The target is the fimbrial chaperone protein of Glaesserella parasuis.

Target sequence: MQWLKTAKGVVVDNQTPYFITYQSVKLGNAYLPNSEMVAPFSSKTLILKGKVSGSRVNWEAINDFGGTEKGEAVLR

Starting antibody Fv, numbered sequentially along each chain: VH: QVQLQQWGAGLLKPSETLSLTCAVYGGSFSGYVWSWIRQPPGKGLEWIGEILSSGTTFYNPSLKSRVTMSVDTSKNQFSLKVSSVTAADTAVYFCARHKINSGAMAVWGKGTTVTVSS VL: QSVLTQPPSASGTPGQRVSISCSGSSSNIGSLSVWWYQQLPGTAPKLLIFDNDKRPSGVPDRFSGSKSGTSASLAISGLRSEDEADYYCAARDRSLRMLVFGTGTKVTVL

In silico complex, binder last:
């Protein structure tokens, strides 16, 4: 996964062969208002609500059985 | 600590079916991708394929016609079958896991030696 | 055939720096993340580097990864006798639709 900061949120590049559904994406005080699905080997612009600031993304992705995978990334 | 234990028949004749099982202890089975990797004697690692807890599979195209993977979520197990084996299938076979969002295989089984007689 | 090519061997004396290359293409390293695995003799591979340059907890900072273009590199600074092992790069390949391991590099400590 690669994450890039934008004026209104982030771009996530799904570097996996899997559909990834993000349940939560947070960057500073900005947050993803609705779940977003990213297709295999594709990029998606995620528009966040709130003031976009900082360089650390915290994310939660839905797994096959309704649980979540959590992680973080540093934007450049 | 999460551990992967693996077992199966170690000595086969040509044309037989290789069957290996890997069980997960001390951790969650769901939310991961489960992989099989093999290593012929003195050679490098070869990815055989992977299976999600949902049953969705991805196979190495060169092996796809002979490979079947399955999960048994009630037992926290996943299995590999390789049909029509030859001497070229002689290898150490490893099971491993990674998270869906990452392809990093952080937990590996200890390996099972499989020998196909010539 | 292997899609990711590594030198078959590398060597150094204790305290030296050793670098291992991994050569790929635009369908793998050029657009996708690289992992590195260490395999000590008689053992399963161990994750050493993920997402090009990140270390899992417990991996010393003398191991570092990088990539440029379609090639990646693992560097071992301050070489120690316990670093004598086989090292494999890995990446997904979007054209072949598979995970690919590099050809492997045996590191010898002289």
């Amino acid at each position: 996964m690669q994450w890039l900061k934008t004026a209104k949120g982030v771009v996530v590049d799904n570097q996996t062969p899997y559909f990834i559904t993000y349940q939560s994406v947070k960057l500073g005080n900005a947050y993803l208002p609705n779940s977003e699905m990213v297709a295999p080997f594709s990029s998606k612009t995620l528009i966040l609500k709130g003031k976009v600031s900082g360089s650390r993304v915290n994310w939660e992705a839905i797994n096959d059985f309704g649980g979540t995978e959590k992680g973080e990334a540093v934007l450049r | 600590q999460v551990q992967l234990q693996q077992w199966g028949a170690g000595l086969l004749k040509p044309s037989e079916t290789l069957s290996l099982t890997c069980a997960v202890y001390g951790g969650s089975f769901s939310g991961y991708v489960w992989s099989w990797i093999r290593q012929p004697p003195g050679k490098g690692l070869e990815w055989i394929g992977e299976i999600l807890s949902s049953g969705t599979t991805f196979y190495n195209p060169s092996l796809k016609s002979r490979v079947t993977m399955s999960v048994d979520t009630s037992k926290n197990q996943f299995s590999l079958k390789v049909s029509s084996v030859t001497a070229a299938d002689t290898a150490v076979y490893f099971c491993a896991r990674h998270k869906i969002n990452s392809g990093a295989m952080a937990v590996w089984g200890k390996g099972t030696t499989v020998t196909v007689s010539s | 055939q292997s899609v990711l090519t590594q030198p078959p061997s590398a060597s150094g004396t204790p305290g030296q720096r050793v670098s291992i290359s991994c050569s790929g293409s635009s369908s793998n390293i050029g657009s996708l993340s690289v992992w590195w695995y260490q395999q000590l003799p008689g053992t399963a591979p161990k994750l050493l580097i993920f997402d090009n340059d990140k270390r899992p907890s417990g991996v010393p900072d003398r191991f570092s990864g990088s990539k440029s273009g379609t090639s990646a590199s693992l560097a071992i600074s301050g070489l120690r006798s316990e670093d004598e092992a086989d090292y494999y790069c890995a990446a997904r390949d979007r054209s072949l639709r598979m995970l690919v391991f590099g050809t492997g590099t045996k590191v010898t400590v002289l």

No experiment stands behind these structures or binding outcomes; all are predictions.

Heavy-chain F58Y is likely neutral for binding relative to the parent sequence, meaning the best design so far, here the starting Fv. In CDR-H2, either ring rests against target P17 and Y18. The added hydroxyl picks up no hydrogen bond to the target, which suggests that the shared ring does the work. The parent keeps F58.

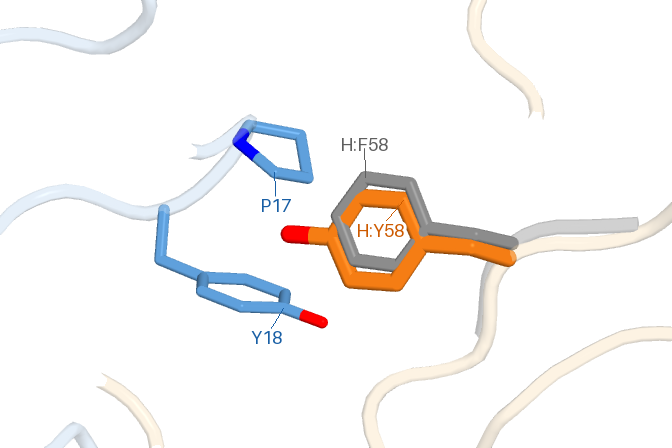
Heavy-chain F58Y beside target P17 and Y18, with the old side chain gray, the new one orange and target residues blue. These views use one predicted model apiece and draw its polar contacts as dashes; some don't hold up in repeat predictions, and the text doesn't count them.

With heavy-chain S53A + light-chain R92L, the binder is predicted to underperform the parent sequence by a wide margin. In the parent, heavy-chain S53 in CDR-H2 touches target F65, while light-chain R92 in CDR-L3 lies against target P17 and hydrogen-bonds to target Y18. A leucine side chain cannot make that bond, but the mutant cannot be placed reliably on the target, so its contacts are unknown. Neither swap is kept.

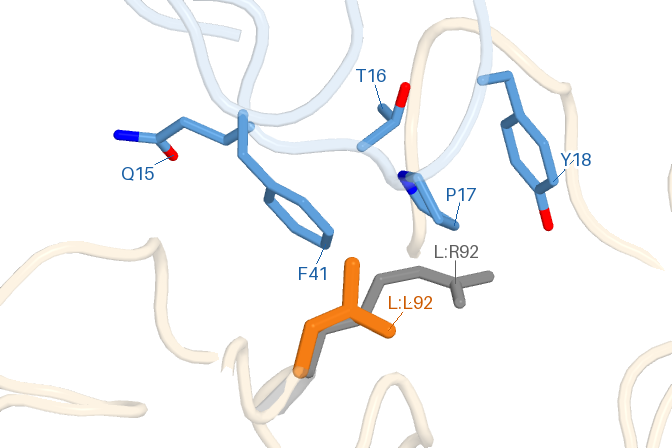
Light-chain R92L, with target Q15, T16, P17, Y18 and F41.

Heavy-chain G31L + S53R is expected to leave the binder about as potent as the parent sequence. In CDR-H1, G31 only grazes target N63 and F65, and leucine just brushes target N63, T68 and E69. Arginine at heavy-chain 53 meets target F65 as serine does. Both sites seem to have room for a larger side chain without making use of it, and the parent stands.

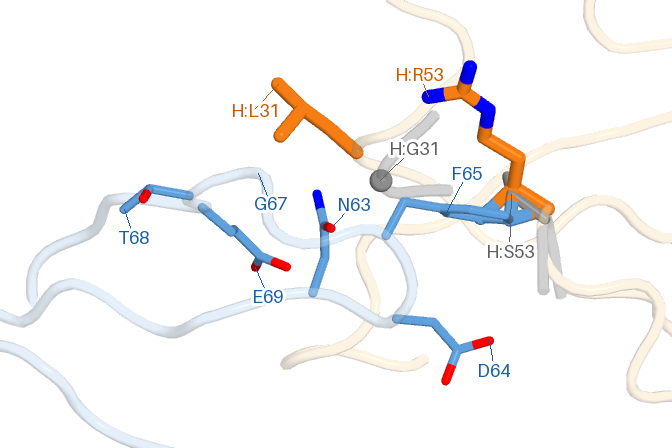
Heavy-chain G31L + S53R, with target N63, D64, F65, T68 and E69.

For the heavy-chain S30M + light-chain S33Q mutant, the modelled interface binds better. Light-chain S33 in CDR-L1 hydrogen-bonds to target Q15 through both side chain and backbone. The longer glutamine keeps the backbone bond, lies along Q15 and reaches the backbone of target M1 with a new hydrogen bond. Heavy-chain position 30 in CDR-H1 has no lasting target contact before or after. This comparison cannot divide the credit, and both swaps enter the parent sequence.

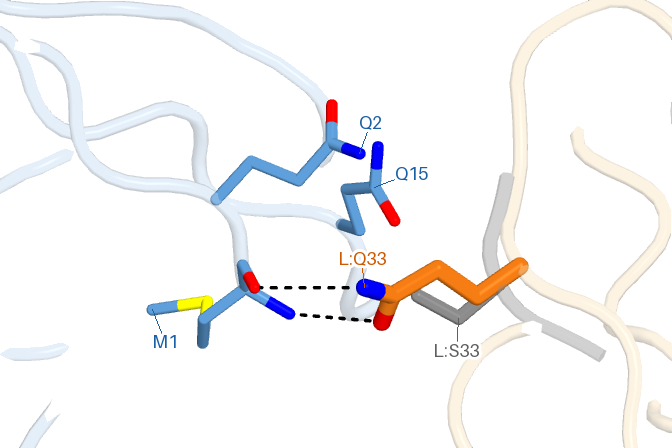
Light-chain S33Q, with target M1, Q2 and Q15.

Heavy-chain I100N + N101L is predicted to be detrimental to binding. In CDR-H3, I100 sits against target Y18 and N63, while N101 contacts target M1 and W59 and hydrogen-bonds to target Y22 and E69. Both also bond to E69 through their backbones. In the mutant, N100 touches only target E69, L101 meets target I20, F65 and E69, and those hydrogen bonds are gone.

Farther off, light-chain R94 gains a salt bridge to target D13, but light-chain L32 leaves target F41 and light-chain Q33 loses its bond to target M1. The CDR-H3 loop appears to need its hydrophobic and polar residues in the original order, and the pair is dropped.

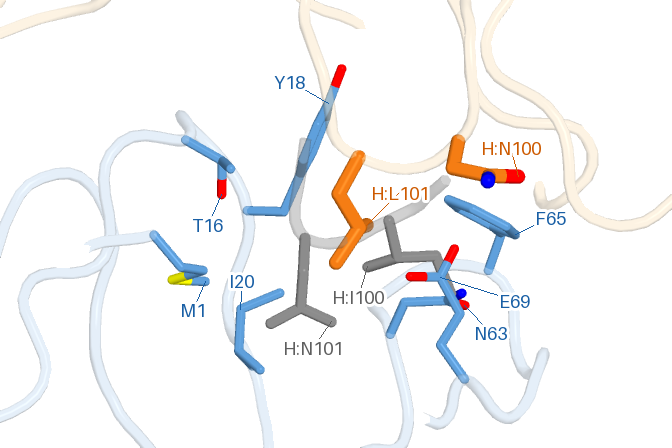
Heavy-chain I100N + N101L, with target M1, Y18, I20, N63, F65 and E69.

With heavy-chain M30S, the binder is computed to underperform the parent sequence. This reversion isolates position 30 and indicates that methionine contributes when light-chain Q33 is present. The contacts do not explain why, since serine touches target F65 whereas methionine has no consistent partner in this parent. M30 stays.

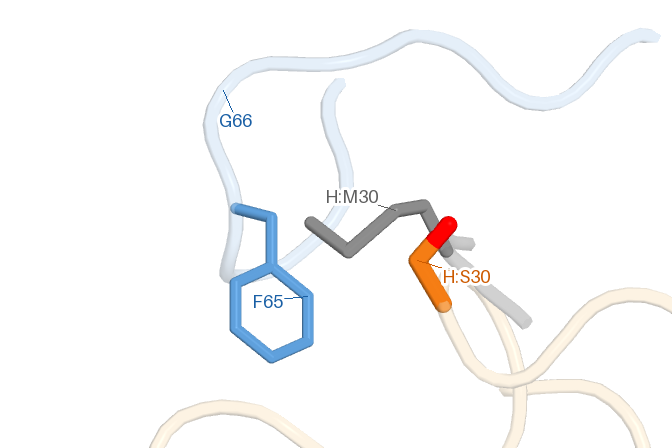
Heavy-chain M30S, with target F65 and G66.

Heavy-chain I100L + light-chain R94K is predicted to make the binder more potent. Heavy-chain L100 keeps the contact with target Y18 and the backbone bond to target E69, and touches target I20 in place of N63. Lysine at light-chain 94 in CDR-L3 leans on target F41 as arginine does. Leucine's branching may fit the hydrophobic surface better, but neither swap is tested alone. Both join the parent sequence.

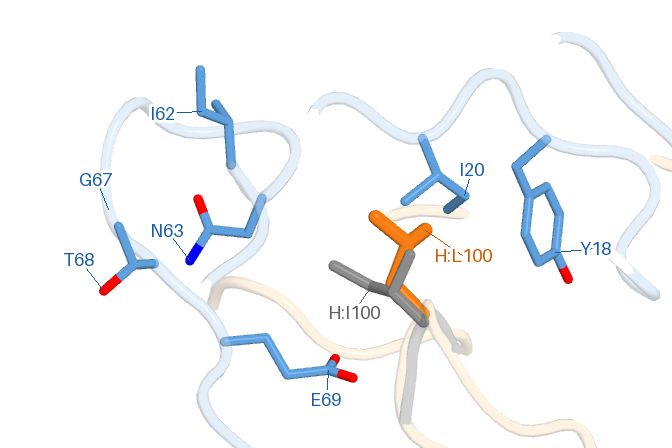
Heavy-chain I100L, with target Y18, I20, N63 and E69.

For the heavy-chain N101F mutant, predicted binding is far worse. The ring finds target I20, W59, A61 and E69, but gives up asparagine's hydrogen bonds to target Y22 and E69. Heavy-chain L100 and light-chain R92 gain some contact, while CDR-H2 loses interactions with target Y18 and D64. As in the mutant carrying leucine here, hydrophobic surface seems a poor substitute for an amide that can both donate and accept hydrogen bonds. N101 is retained.

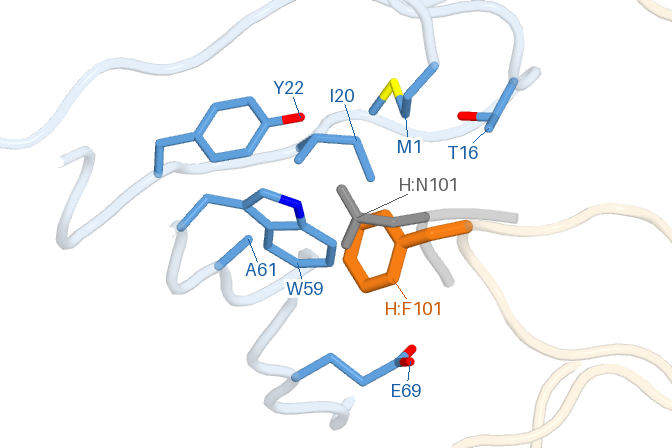
Heavy-chain N101F, with target M1, I20, Y22, W59, A61 and E69.

Light-chain L32F is expected to be strongly detrimental to binding. This CDR-L1 position contacts target Q15 and F41 with either side chain, but its neighbours change. Light-chain Q33 no longer nestles against target Q2 and Q15, and light-chain R92 loses its hydrogen bond to target Y18 while picking up contact with target T16. The bulkier, rigid ring probably disturbs the residues around it. The parent sequence keeps L32.

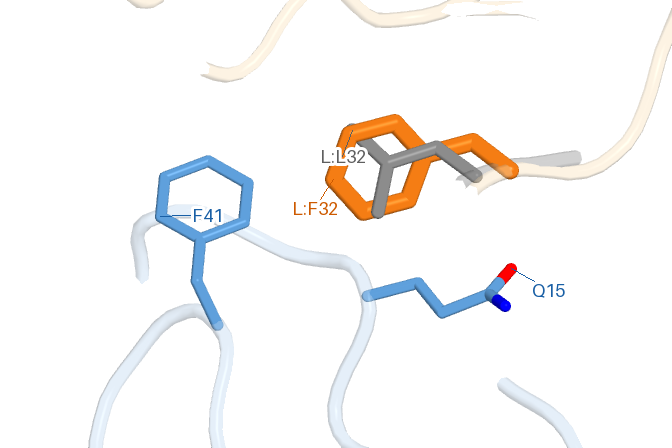
Light-chain L32F, with target Q15 and F41.

With heavy-chain S53R + light-chain R92L, the binder is predicted to fall far short of the parent sequence. In the parent, heavy-chain S53 touches target F65 and bonds through its backbone to target D64, and light-chain R92 engages target P17 and Y18. No trustworthy bound arrangement emerges for the mutant. R92L is the likelier cause, though it is never isolated: both mutants carrying it fare this way, whereas S53R is tolerated alongside heavy-chain G31L. Both swaps are discarded.

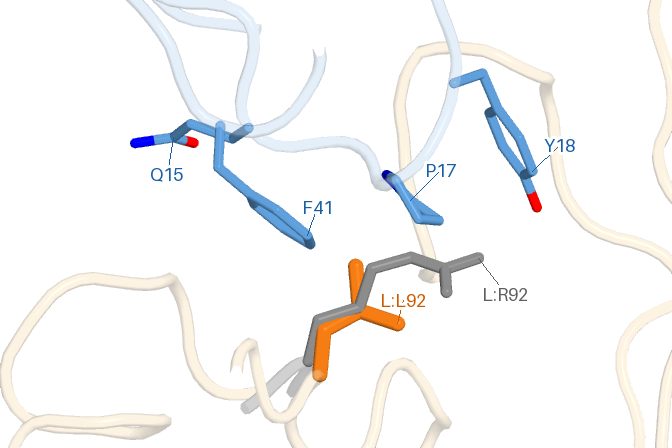
Light-chain R92L, with target Q15, P17, Y18 and F41.

Heavy-chain S54F is computed to render the binder much less potent. In CDR-H2, serine sits against target D64 and makes a backbone hydrogen bond to it. Phenylalanine touches target D64 and F65 but loses that bond, and heavy-chain F58 comes away from target P17. A small polar residue plausibly lets the loop approach the acidic side chain in a way that a large ring cannot. S54 remains.

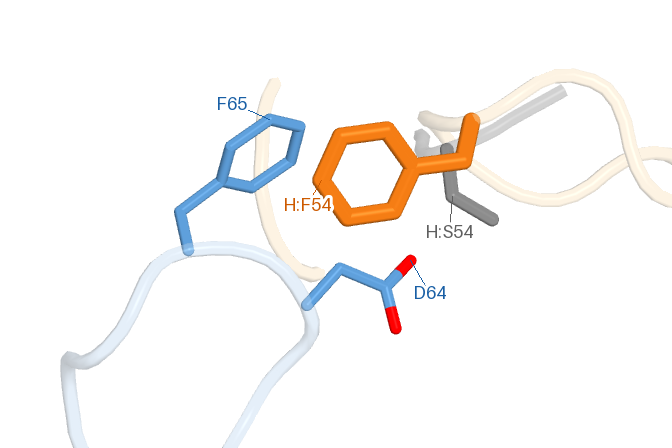
Heavy-chain S54F, with target D64 and F65.

For the heavy-chain H98Y + light-chain Q33S mutant, the modelled interface binds far worse. Heavy-chain H98 in CDR-H3 rests against target Y18, whereas tyrosine finds no stable contact. Target Y18 also loses its close fit with heavy-chain V33 and E50 and its hydrogen bond from light-chain R92. Serine at light-chain 33 gives up the bond to target M1 but hydrogen-bonds to target Q2 and Q15. The disruption around Y18 suggests that tyrosine is too large here, although the two effects are not separated. Neither swap is kept.

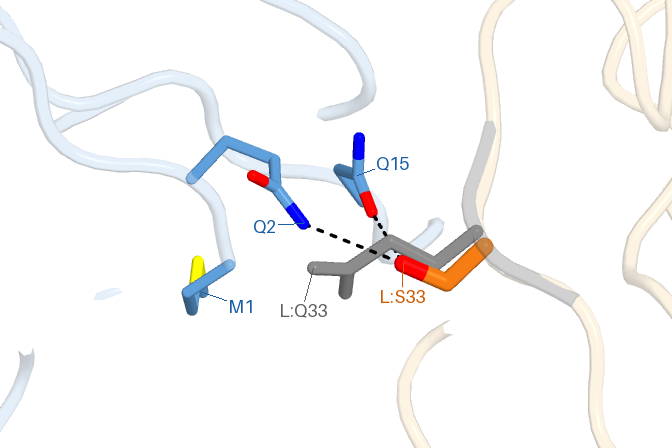
Light-chain Q33S, with target M1, Q2 and Q15.

Light-chain Q33N is predicted to benefit binding. The shorter amide gives up glutamine's bond to the target M1 backbone, but forms side-chain hydrogen bonds with target Q2 and Q15, which the glutamine side chain only lies against. The backbone bond to Q15 persists, and heavy-chain S54 gains a hydrogen bond to target D64. Asparagine seems to hold its amide at a suitable distance for the target's glutamines. N33 enters the parent sequence.

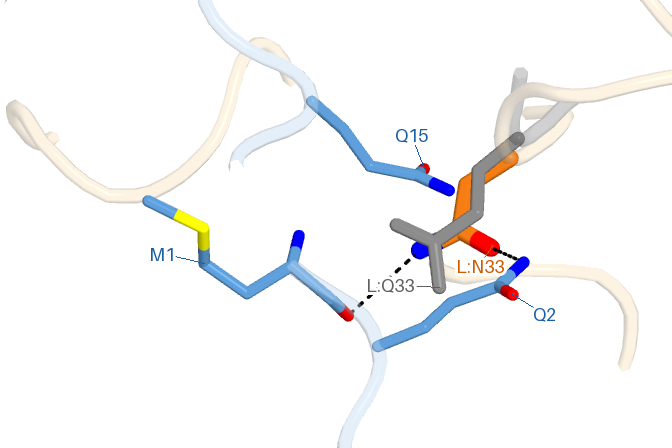
Light-chain Q33N, with target M1, Q2 and Q15.

With heavy-chain H98M, the binder is expected to underperform the parent sequence. Methionine hardly reaches target Y18, against which histidine sits closely. Heavy-chain K99 loses contact with target E69, heavy-chain N101 loses a hydrogen bond to it, and heavy-chain S54 loses its backbone bond to target D64. New contacts with target F65 and N63 apparently do not compensate. Histidine's compact ring seems to fit beside Y18 better than either a flexible chain or the larger tyrosine, and H98 stays.

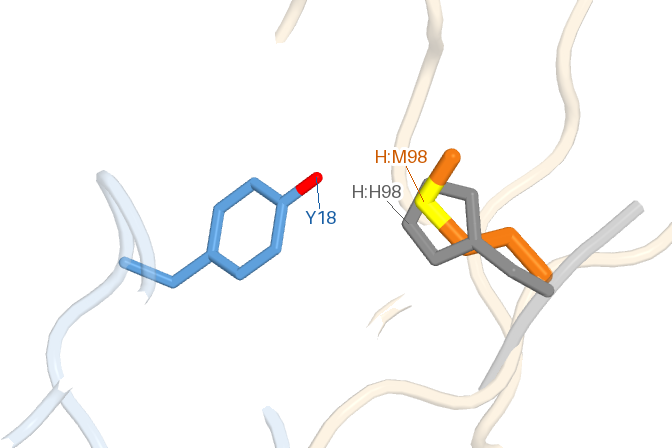
Heavy-chain H98M, with target Y18.

Heavy-chain S53Y is predicted to leave the binder about equally potent. Tyrosine keeps both the contact with target F65 and the backbone hydrogen bond to target D64. A bond made by the backbone needs no particular side chain, which may be why this position accepts tyrosine as well as the arginine paired with heavy-chain G31L. The parent sequence keeps S53.

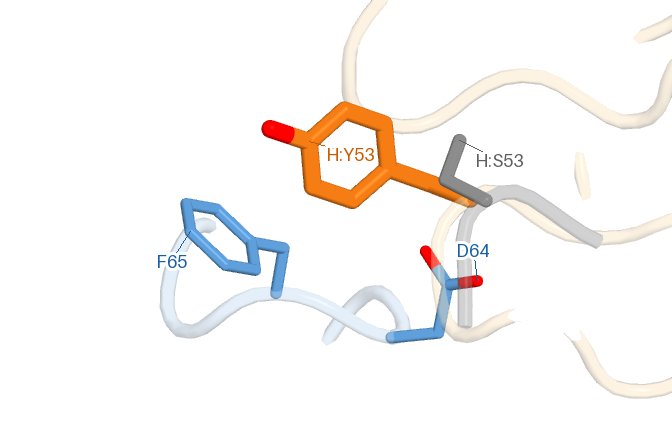
Heavy-chain S53Y, with target D64 and F65.

The best design of the series is heavy-chain S30M + I100L with light-chain S33N + R94K. It is predicted to bind far better than the starting Fv, and its interface is modelled with confidence. In this model, heavy-chain M30 does touch target F65.

Final sequence: VH: QVQLQQWGAGLLKPSETLSLTCAVYGGSFMGYVWSWIRQPPGKGLEWIGEILSSGTTFYNPSLKSRVTMSVDTSKNQFSLKVSSVTAADTAVYFCARHKLNSGAMAVWGKGTTVTVSS VL: QSVLTQPPSASGTPGQRVSISCSGSSSNIGSLNVWWYQQLPGTAPKLLIFDNDKRPSGVPDRFSGSKSGTSASLAISGLRSEDEADYYCAARDKSLRMLVFGTGTKVTVL

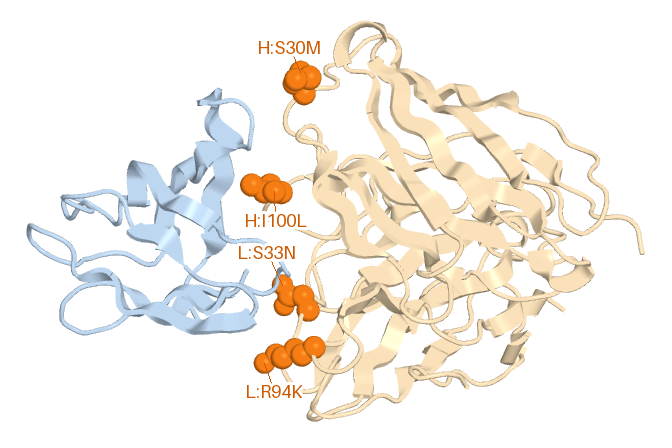
The whole final complex, with the target pale blue, the binder pale orange and the side chains that differ from the start as orange spheres.

The predictions favor a binder that closely surrounds target Y18. Heavy-chain V33, L52, F58, H98 and L100 supply aliphatic and ring surfaces, while heavy-chain E50 and light-chain R92 supply hydrogen bonds. Around that core, they favor short polar side chains: heavy-chain N101 for target Y22 and E69, heavy-chain S54 for target D64, and light-chain N33 for target Q2 and Q15. Target F41 is met by leucine at light-chain 32 and long basic side chains at light-chain 92 and 94. Methionine is preferred to serine at heavy-chain 30, while heavy-chain 31, 53 and 58 tolerate some change without gain.

They disfavor phenylalanine at heavy-chain 54 or 101 or light-chain 32, replacement of heavy-chain H98, and combinations that remove light-chain R92. On this target, added hydrophobic bulk is expected to weaken binding where it costs existing hydrogen bonds.